# Mutating a nanobody against a DUF86 domain-containing protein

The target, a DUF86 domain-containing protein from Bacteria candidate phyla: MRIDRDRLHLLHIRDAIAKIEEYVQDTTFDEFADQGRTYDAIMLQFIVIGEAINDLSSQFKEQHAAVPWHKPVGMRNQIAHGYFDVKPDIVWQTIQENVPELKKHIEGLV

The starting nanobody, numbered sequentially like the target: QVQLVESGGGLVQAGGSLRLSCAASGYTSSIRAMGWYRQAPGKERELVAGILLRYGITYYADSVKGRFTISRDNAKNTVYLQMNSLKPEDTAVYYCAAMRYGSTPFSYWGQGTQVTVSS

Predicted complex (target, then binder):
């Protein structure tokens, strides 16, 4: 029986999504955009998600090509290369629009 | 109230290395990030490298990527800039800077330390 490393990475993605949802609960955009502790905690979770996706096998991602793997990897790359230049409104839009889509896909795979 | 003290500047030949240090004192728990700016004669001050103190997430300007490394020692409230493969274009006054939670941009500054890279 093969060790399912892809499943481990999926669980990490699911858990990071749950943390993002927890951190934004009861947070207004203005509070988020102040770039306080909540903002930095969420930015870390996007890094975690993107790295976990990069650690998924190519075969697994090809078998599940309907998942928008490129969007969270793109966000991670922006953060890794220019943390202080990332605009809060772009991150907020990603939380509101793209994170729920990713969540639905990930929950179907774990 | 946060005070920043830089050290480690000097004269070095092209291709050489220097290590800058910046020690923070005062209300250091309010500091979100620390970084290094530089200002060459006749040029604007530019962010060279930064680090988010809690998580260790780093930023580098494109001109220094792969050559400079920012690091932290949270126990000493100190950040370091290891500058390798130095070029004459790196000649500048280097300023340590700090950013508080809930505030952008960097608002606390050291006095600066001169780095001169000779050909």
């Amino acid at each position: 029986m093969r060790i399912d490393r892809d499943r481990l990475h999926l669980l990490h993605i699911r858990d990071a999504i749950a943390k993002i949802e927890e951190y934004v609960q009861d947070t207004t955009f203005d509070e988020f955009a102040d770039q306080g502790r909540t903002y930095d905690a969420i930015m870390l979770q996007f890094i975690v998600i993107g790295e976990a996706i990069n650690d998924l096998s190519s075969q697994f991602k090809e078998q599940h090509a309907a998942v928008p793997w490129h969007k969270p990897v793109g966000m991670r790359n922006q953060i890794a290369h220019g943390y202080f230049d990332v605009k809060p409104d772009i991150v907020w839009q990603t939380i509101q629009e793209n994170v729920p889509e990713l969540k639905k896909h990930i929950e179907g795979l774990v | 109230q946060v005070q920043l003290v830089e050290s480690g500047g000097g004269l070095v030949q092209a291709g050489g290395s220097l290590r800058l240090s910046c020690a923070a004192s005062g209300y250091t728990s309010s500091i979100r990030a620390m970084g290094w700016y530089r200002q060459a004669p006749g040029k604007e001050r530019e962010l060279v490298a930064g680090i988010l103190l809690r998580y260790g997430i780093t930023y580098y300007a494109d001109s220094v990527k792969g050559r400079f490394t920012i690091s932290r020692d949270n126990a000493k409230n100190t950040v370091y800039l290891q500058m390798n493969s130095l070029k004459p274009e790196d000649t500048a006054v280097y300023y340590c800077a700090a950013m508080r939670y809930g505030s952008t941009p960097f608002s606390y500054w050291g006095q600066g330390t001169q780095v001169t890279v000779s050909s």

All structures and binding outcomes here are computed predictions, not laboratory measurements.

## Trial 1: Y55S

Problem: The binder's Y55, in CDR2, packs against target D40, A41 and L44. Would Y55S disrupt binding?

Solution: Yes, predicted binding is severely disrupted, and no reliable pose emerges. In this parent, serine probably leaves too much of that helical surface uncovered.

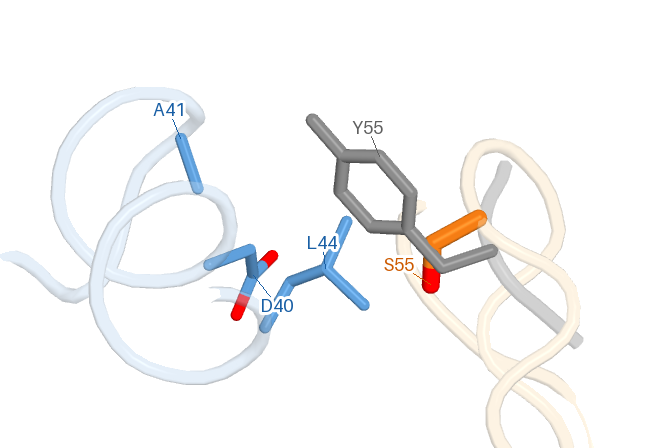
Y55S beside target D40, A41 and L44, with the old side chain gray, the new one orange and target residues blue. Throughout, dashed lines are the polar contacts of just the one model drawn; some don't hold up in repeat predictions, and the text doesn't count them.

## Trial 2: I57Y

Problem: CDR2's I57 rests on target I47 and Y83. Would ordering I57Y give a better binder than the parent?

Solution: Yes, a better binder is predicted, and this becomes the parent. Y57 keeps both contacts and adds target L44, probably covering the hydrophobic patch more fully. Binder L52 also gains target F84, and Y55 hydrogen-bonds to the target's R37 backbone.

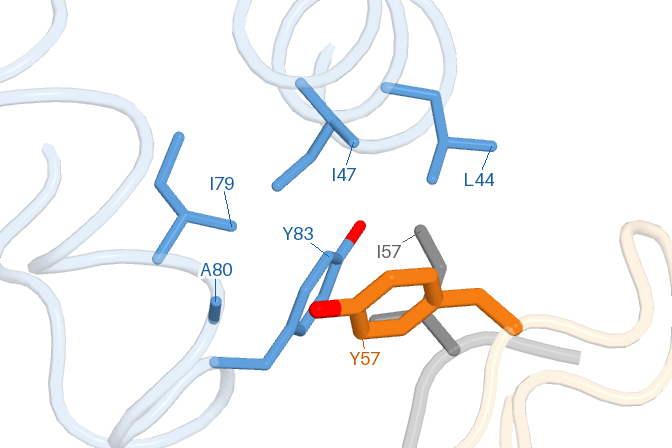
I57Y with target L44, I47, I79, A80 and Y83.

## Trial 3: Y101F

Problem: Y101, in CDR3, lies against target G36 and R37. What happens to binding in the Y101F variant?

Solution: It likely goes down. F101 touches the same residues, though binder Y55 loses its hydrogen bond to target R37. The hydroxyl seems to matter, but the contacts do not show how.

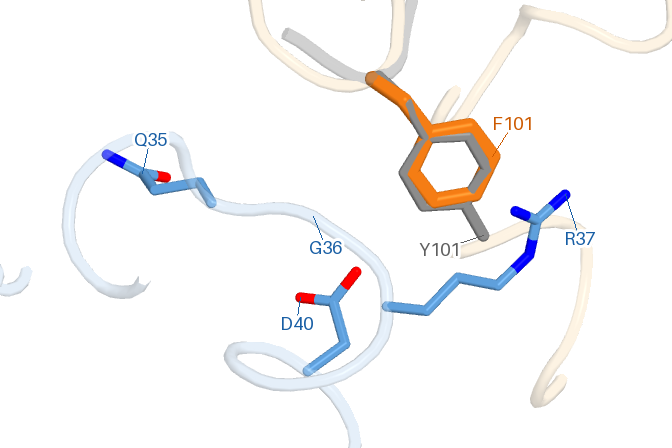
Y101F with target Q35, G36, R37 and D40.

## Trial 4: R32T, L52W, R54Y, Y59T

Problem: CDR1's R32 hydrogen-bonds to target Q35 and forms a salt bridge with D40. In CDR2, L52 touches target D40, Y83 and F84, R54 meets the like-charged R37, and Y59 contacts H81 and G82. Is binding tighter, looser or the same with R32T, L52W, R54Y and Y59T?

Solution: Much looser, by prediction, with no dependable pose. Losing the salt bridge or crowding position 52 could be responsible, but neither is isolated.

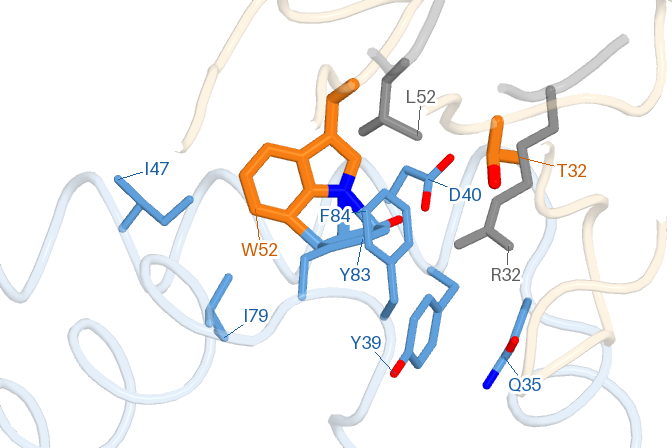
L52W and R32T near target Q35, D40, Y83 and F84.

## Trial 5: L52F

Problem: Binder L52 sits against target D40, Y83 and F84. Where does L52F land relative to the parent?

Solution: Far below it in predicted binding. The model cannot place the binder confidently, suggesting that a rigid ring fits poorly in leucine's space.

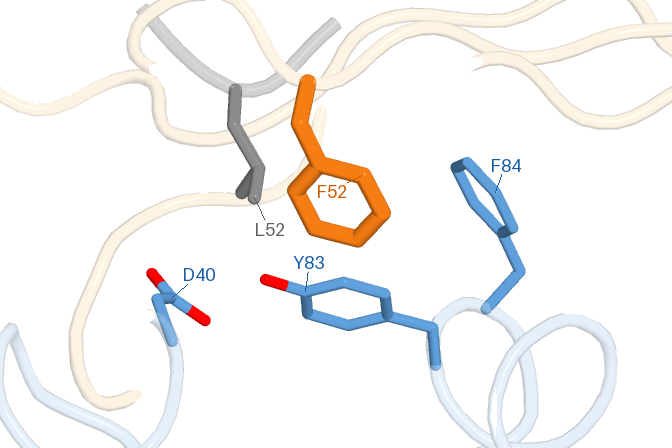
L52F with target D40, Y83 and F84.

## Trial 6: G50Y

Problem: CDR2's G50 only grazes target F84. Would G50Y disrupt binding?

Solution: No, it enhances predicted binding and is carried forward. Y50 packs against target Y83 and F84 and hydrogen-bonds to the Y83 backbone, probably filling space that glycine leaves empty.

Binder S29 gains a backbone hydrogen bond to target R37, and R32 reaches F84. Meanwhile, binder R32 and Y55 lose their bonds to the target backbone, and L52 leaves target D40.

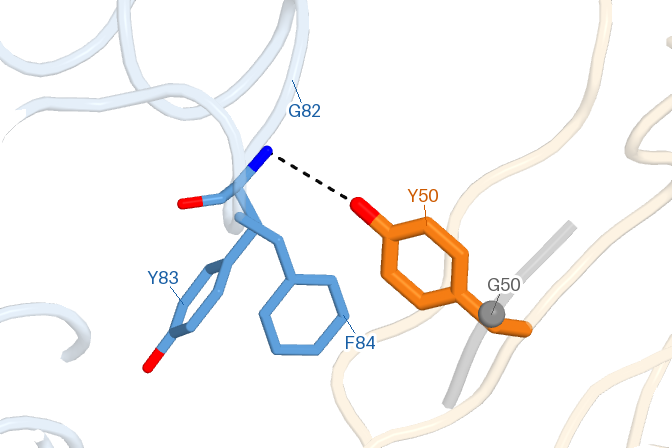
G50Y with target G82, Y83 and F84.

## Trial 7: Y50R

Problem: Binder Y50 now covers target Y83 and F84 and bonds to the Y83 backbone. Would ordering Y50R give a better binder?

Solution: No, a far worse one is expected, with no trustworthy pose. A flexible, charged side chain is probably a poor substitute for a ring against these aromatics.

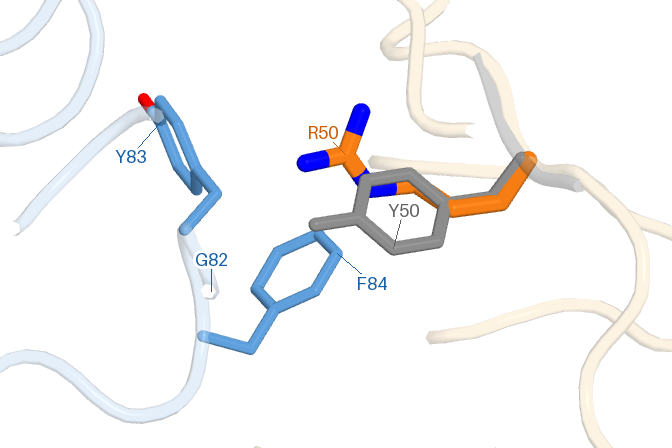
Y50R, overlaid on the parent's pose, with target G82, Y83 and F84.

## Trial 8: L52E

Problem: Binder L52 contacts target Y83 and F84. What happens to binding with L52E?

Solution: It likely drops sharply, and no convincing complex forms. Glutamate would put a negative charge against hydrophobic rings and near target D40, which may explain the loss.

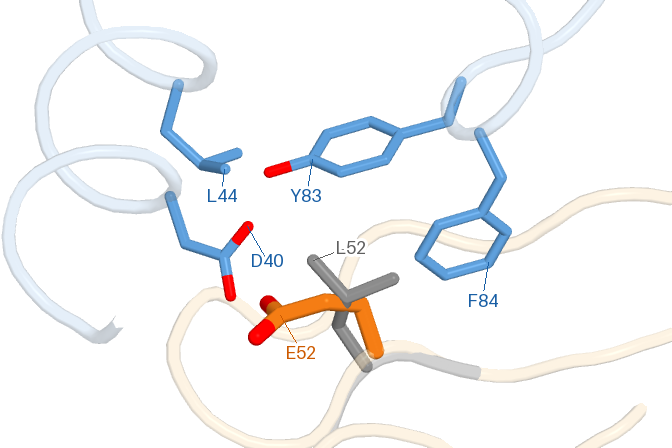
L52E, overlaid on the parent's pose, with target D40, L44, Y83 and F84.

## Trial 9: Y50G, L52F, Y57W, G102E

Problem: Binder Y50 and L52 touch target Y83 and F84, Y57 covers L44, I47 and Y83, and CDR3's G102 brushes D34 and Q35. What is the verdict on Y50G, L52F, Y57W and G102E: tighter, looser or the same?

Solution: Far looser in the model, with no settled pose. Y50G undoes a gain and L52F fares badly alone, so little can be inferred about the other two mutations.

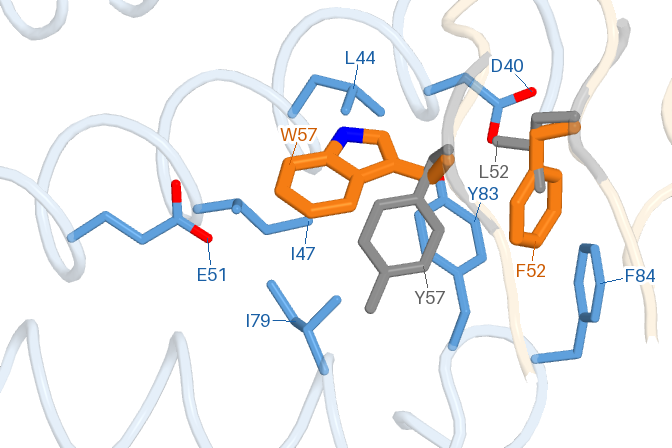
Y57W and L52F, overlaid on the parent's pose, near target L44, I47, Y83 and F84.

## Trial 10: R54S

Problem: Binder R54 lies near target R37, and both are positively charged. Where does R54S land relative to the parent?

Solution: Below it, by prediction. S54 makes no lasting contact, binder Y50 loses target Y83, and A33 loses F84. Any relief from repulsion may be outweighed by a shift in the neighbouring packing.

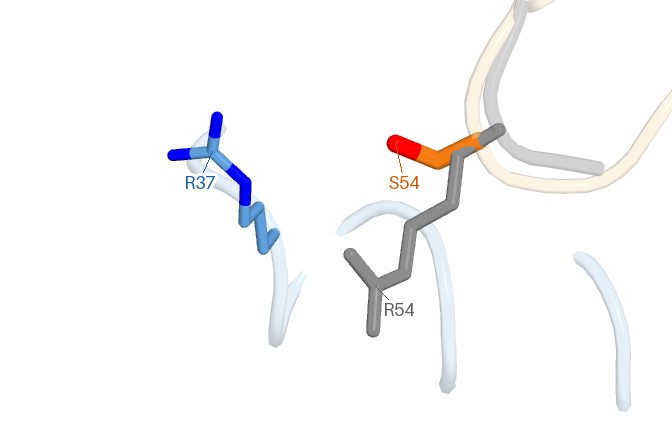
R54S with target R37.

## Trial 11: R32H, L52Y, Y101F, P105D

Problem: Binder R32 engages target Q35, D40 and F84, L52 touches Y83 and F84, and Y101 meets G36 and R37. CDR3's P105 has no steady partner. Would R32H, L52Y, Y101F and P105D together disrupt binding?

Solution: Yes, predicted binding is badly disrupted, leaving no reliable pose. Removing the arginine, putting a ring at 52 and dropping Y101's hydroxyl could each contribute.

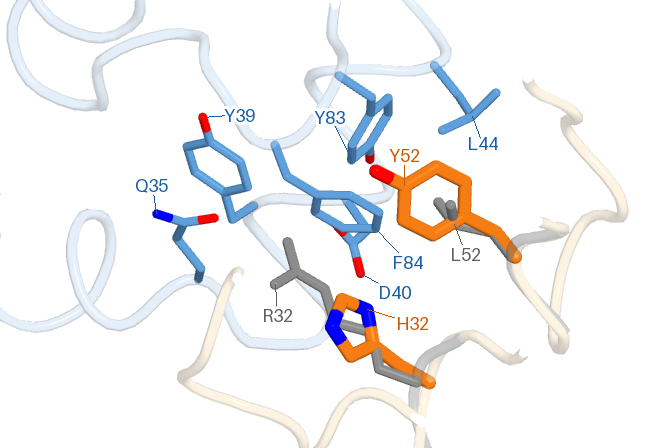
R32H and L52Y, overlaid on the parent's pose, near target Q35, D40, Y83 and F84.

## Trial 12: Y101K

Problem: Binder Y101 packs against target G36 and R37. Would ordering Y101K give a better binder?

Solution: No, a much worse one is predicted. K101 keeps target G36 and forms a salt bridge with D34, but leaves R37. Binder S29 loses its bond to R37, and Y50's backbone partner switches from target Y83 to A80. The new charge pair apparently cannot replace the ring's packing.

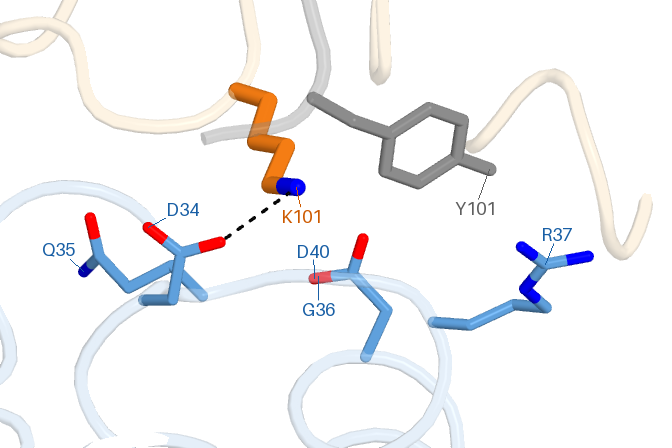
Y101K with target D34, Q35, G36, R37 and D40.

## Trial 13: Y50G, L52F, Y57I, M99A

Problem: Binder Y50, L52 and CDR3's M99 surround target F84, while Y57 covers L44, I47 and Y83. What happens to binding with Y50G, L52F, Y57I and M99A?

Solution: It likely falls steeply, and the pose is uncertain. Reversing two gains while adding L52F could suffice, so M99's own contribution remains unknown.

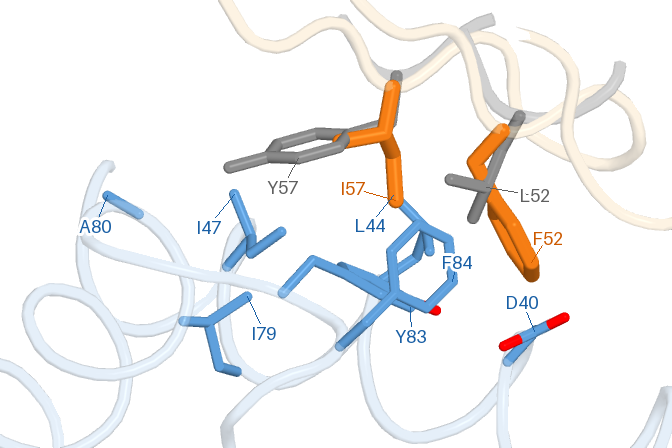
Y57I and L52F, overlaid on the parent's pose, near target L44, I47, Y83 and F84.

## Trial 14: Y101V

Problem: Binder Y101 spans target G36 and R37. Does Y101V make binding tighter, looser or the same?

Solution: Much looser, as modelled. V101 touches only target G36, probably being too short to reach R37. Binder R32 gains contacts with target Q35, but S29 and Y50 lose their hydrogen bonds to R37 and Y83, respectively.

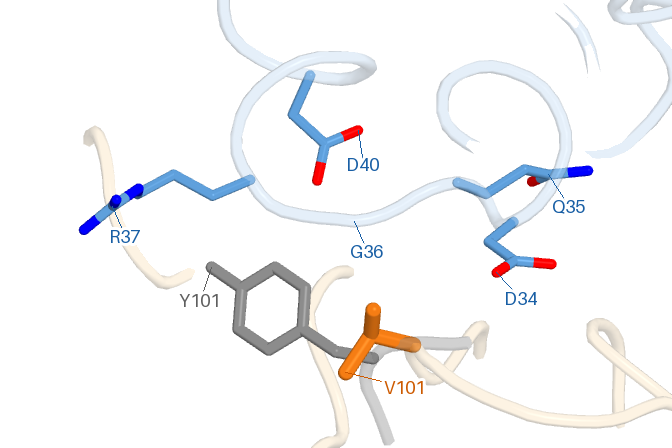
Y101V with target D34, Q35, G36, R37 and D40.

## Trial 15: Y101D

Problem: Binder Y101 rests on target G36 and the positively charged R37. Where does Y101D land relative to the parent?

Solution: Far below it in predicted binding, without a credible pose. Aspartate could in principle pair with R37, but it lacks the ring's surface and may be repelled by target D34 and D40.

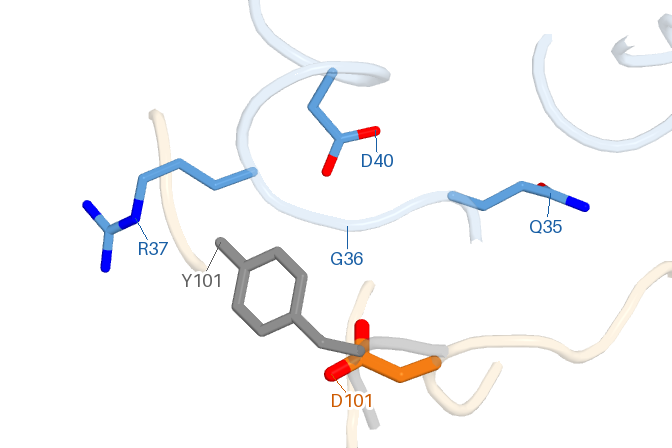
Y101D with target Q35, G36, R37 and D40.

## Trial 16: A33Y

Problem: CDR1's A33 touches target F84. Would A33Y disrupt binding?

Solution: Yes, heavy disruption is predicted. Y33 still touches target F84, and binder Y101 gains a hydrogen bond to D40, but binder M99 and F106 both lose F84. The added ring probably crowds them out.

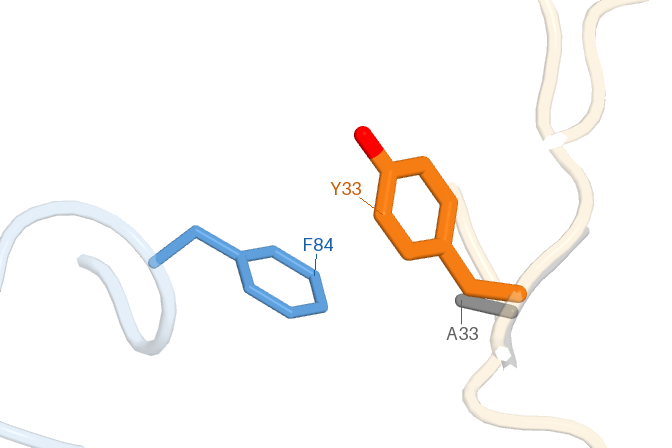
A33Y with target F84.

## Trial 17: Y50W, R54S, Y55S, P105E

Problem: Binder Y50 packs against target Y83 and F84 and bonds to the Y83 backbone. R54 sits near target R37, Y55 covers D40, A41 and L44, and P105 has no steady partner. Would ordering Y50W, R54S, Y55S and P105E together give a better binder?

Solution: Yes, a better one is predicted, and it becomes the parent. W50 covers both target rings without the hydrogen bond, S54 skims D40, S55 touches L44, and E105 makes no lasting contact. Target Q35 gains packing from binder R32 and T104 and a backbone-to-backbone hydrogen bond with G102, while target F84 loses binder A33 and F106.

R54S and Y55S each hurt alone in earlier parents, so context evidently matters. The broader tryptophan and a shorter reach at 54 and 55 may let the binder settle differently, but no single mutation can be credited.

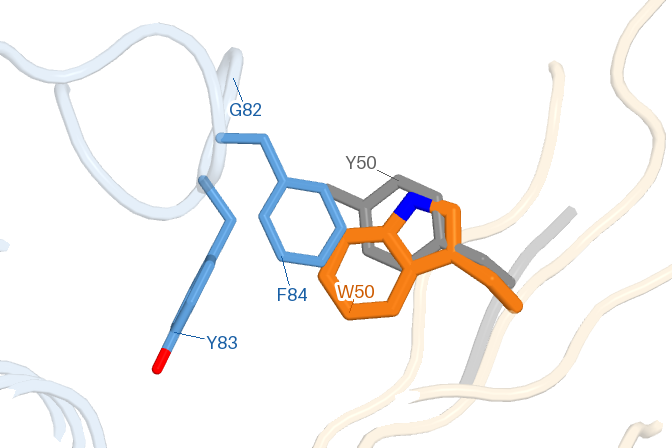
Y50W with target G82, Y83 and F84.

## Trial 18: Y57R

Problem: Binder Y57 now contacts target I47 and Y83. What happens to binding with Y57R?

Solution: It likely goes down, so the parent stays. R57 touches the same residues, leaving the contacts no explanation to offer. A charged tip may simply suit this hydrophobic patch less well.

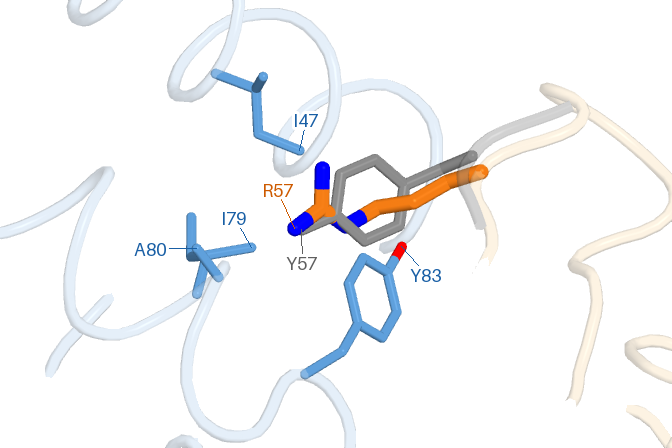
Y57R with target I47, I79, A80 and Y83.

## The resulting design

The best design overall comes from trial 17 and carries G50W, R54S, Y55S, I57Y and P105E. Its modelled interface is confident, and its predicted binding is far better than the starting nanobody's.

Its sequence: QVQLVESGGGLVQAGGSLRLSCAASGYTSSIRAMGWYRQAPGKERELVAWILLSSGYTYYADSVKGRFTISRDNAKNTVYLQMNSLKPEDTAVYYCAAMRYGSTEFSYWGQGTQVTVSS

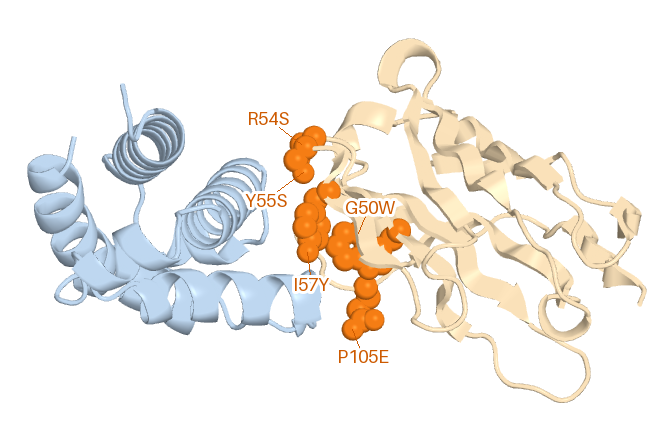
The final complex, with the target pale blue, the binder pale orange and side chains that differ from the start as orange spheres.

## What this target wants

The predictions favor close hydrophobic packing around target Y83 and F84: tryptophan or tyrosine at binder position 50, leucine at 52, a small residue at 33, and tyrosine at 57 reaching target I47. Binder M99 also contacts F84, though it is never mutated alone.

Along the target's Q35 to D40 stretch, they favor tyrosine at binder position 101, against G36 and R37. Binder R32 supplies a hydrogen bond to Q35 and a salt bridge to D40, although its importance is not isolated. Binder S29, G102 and T104 add supporting contacts.

They disfavor arginine at binder positions 50 and 57, a ring or negative charge at 52, tyrosine at 33, and every replacement tried for Y101. Serines at 54 and 55 are favored only as a pair, alongside W50 and E105.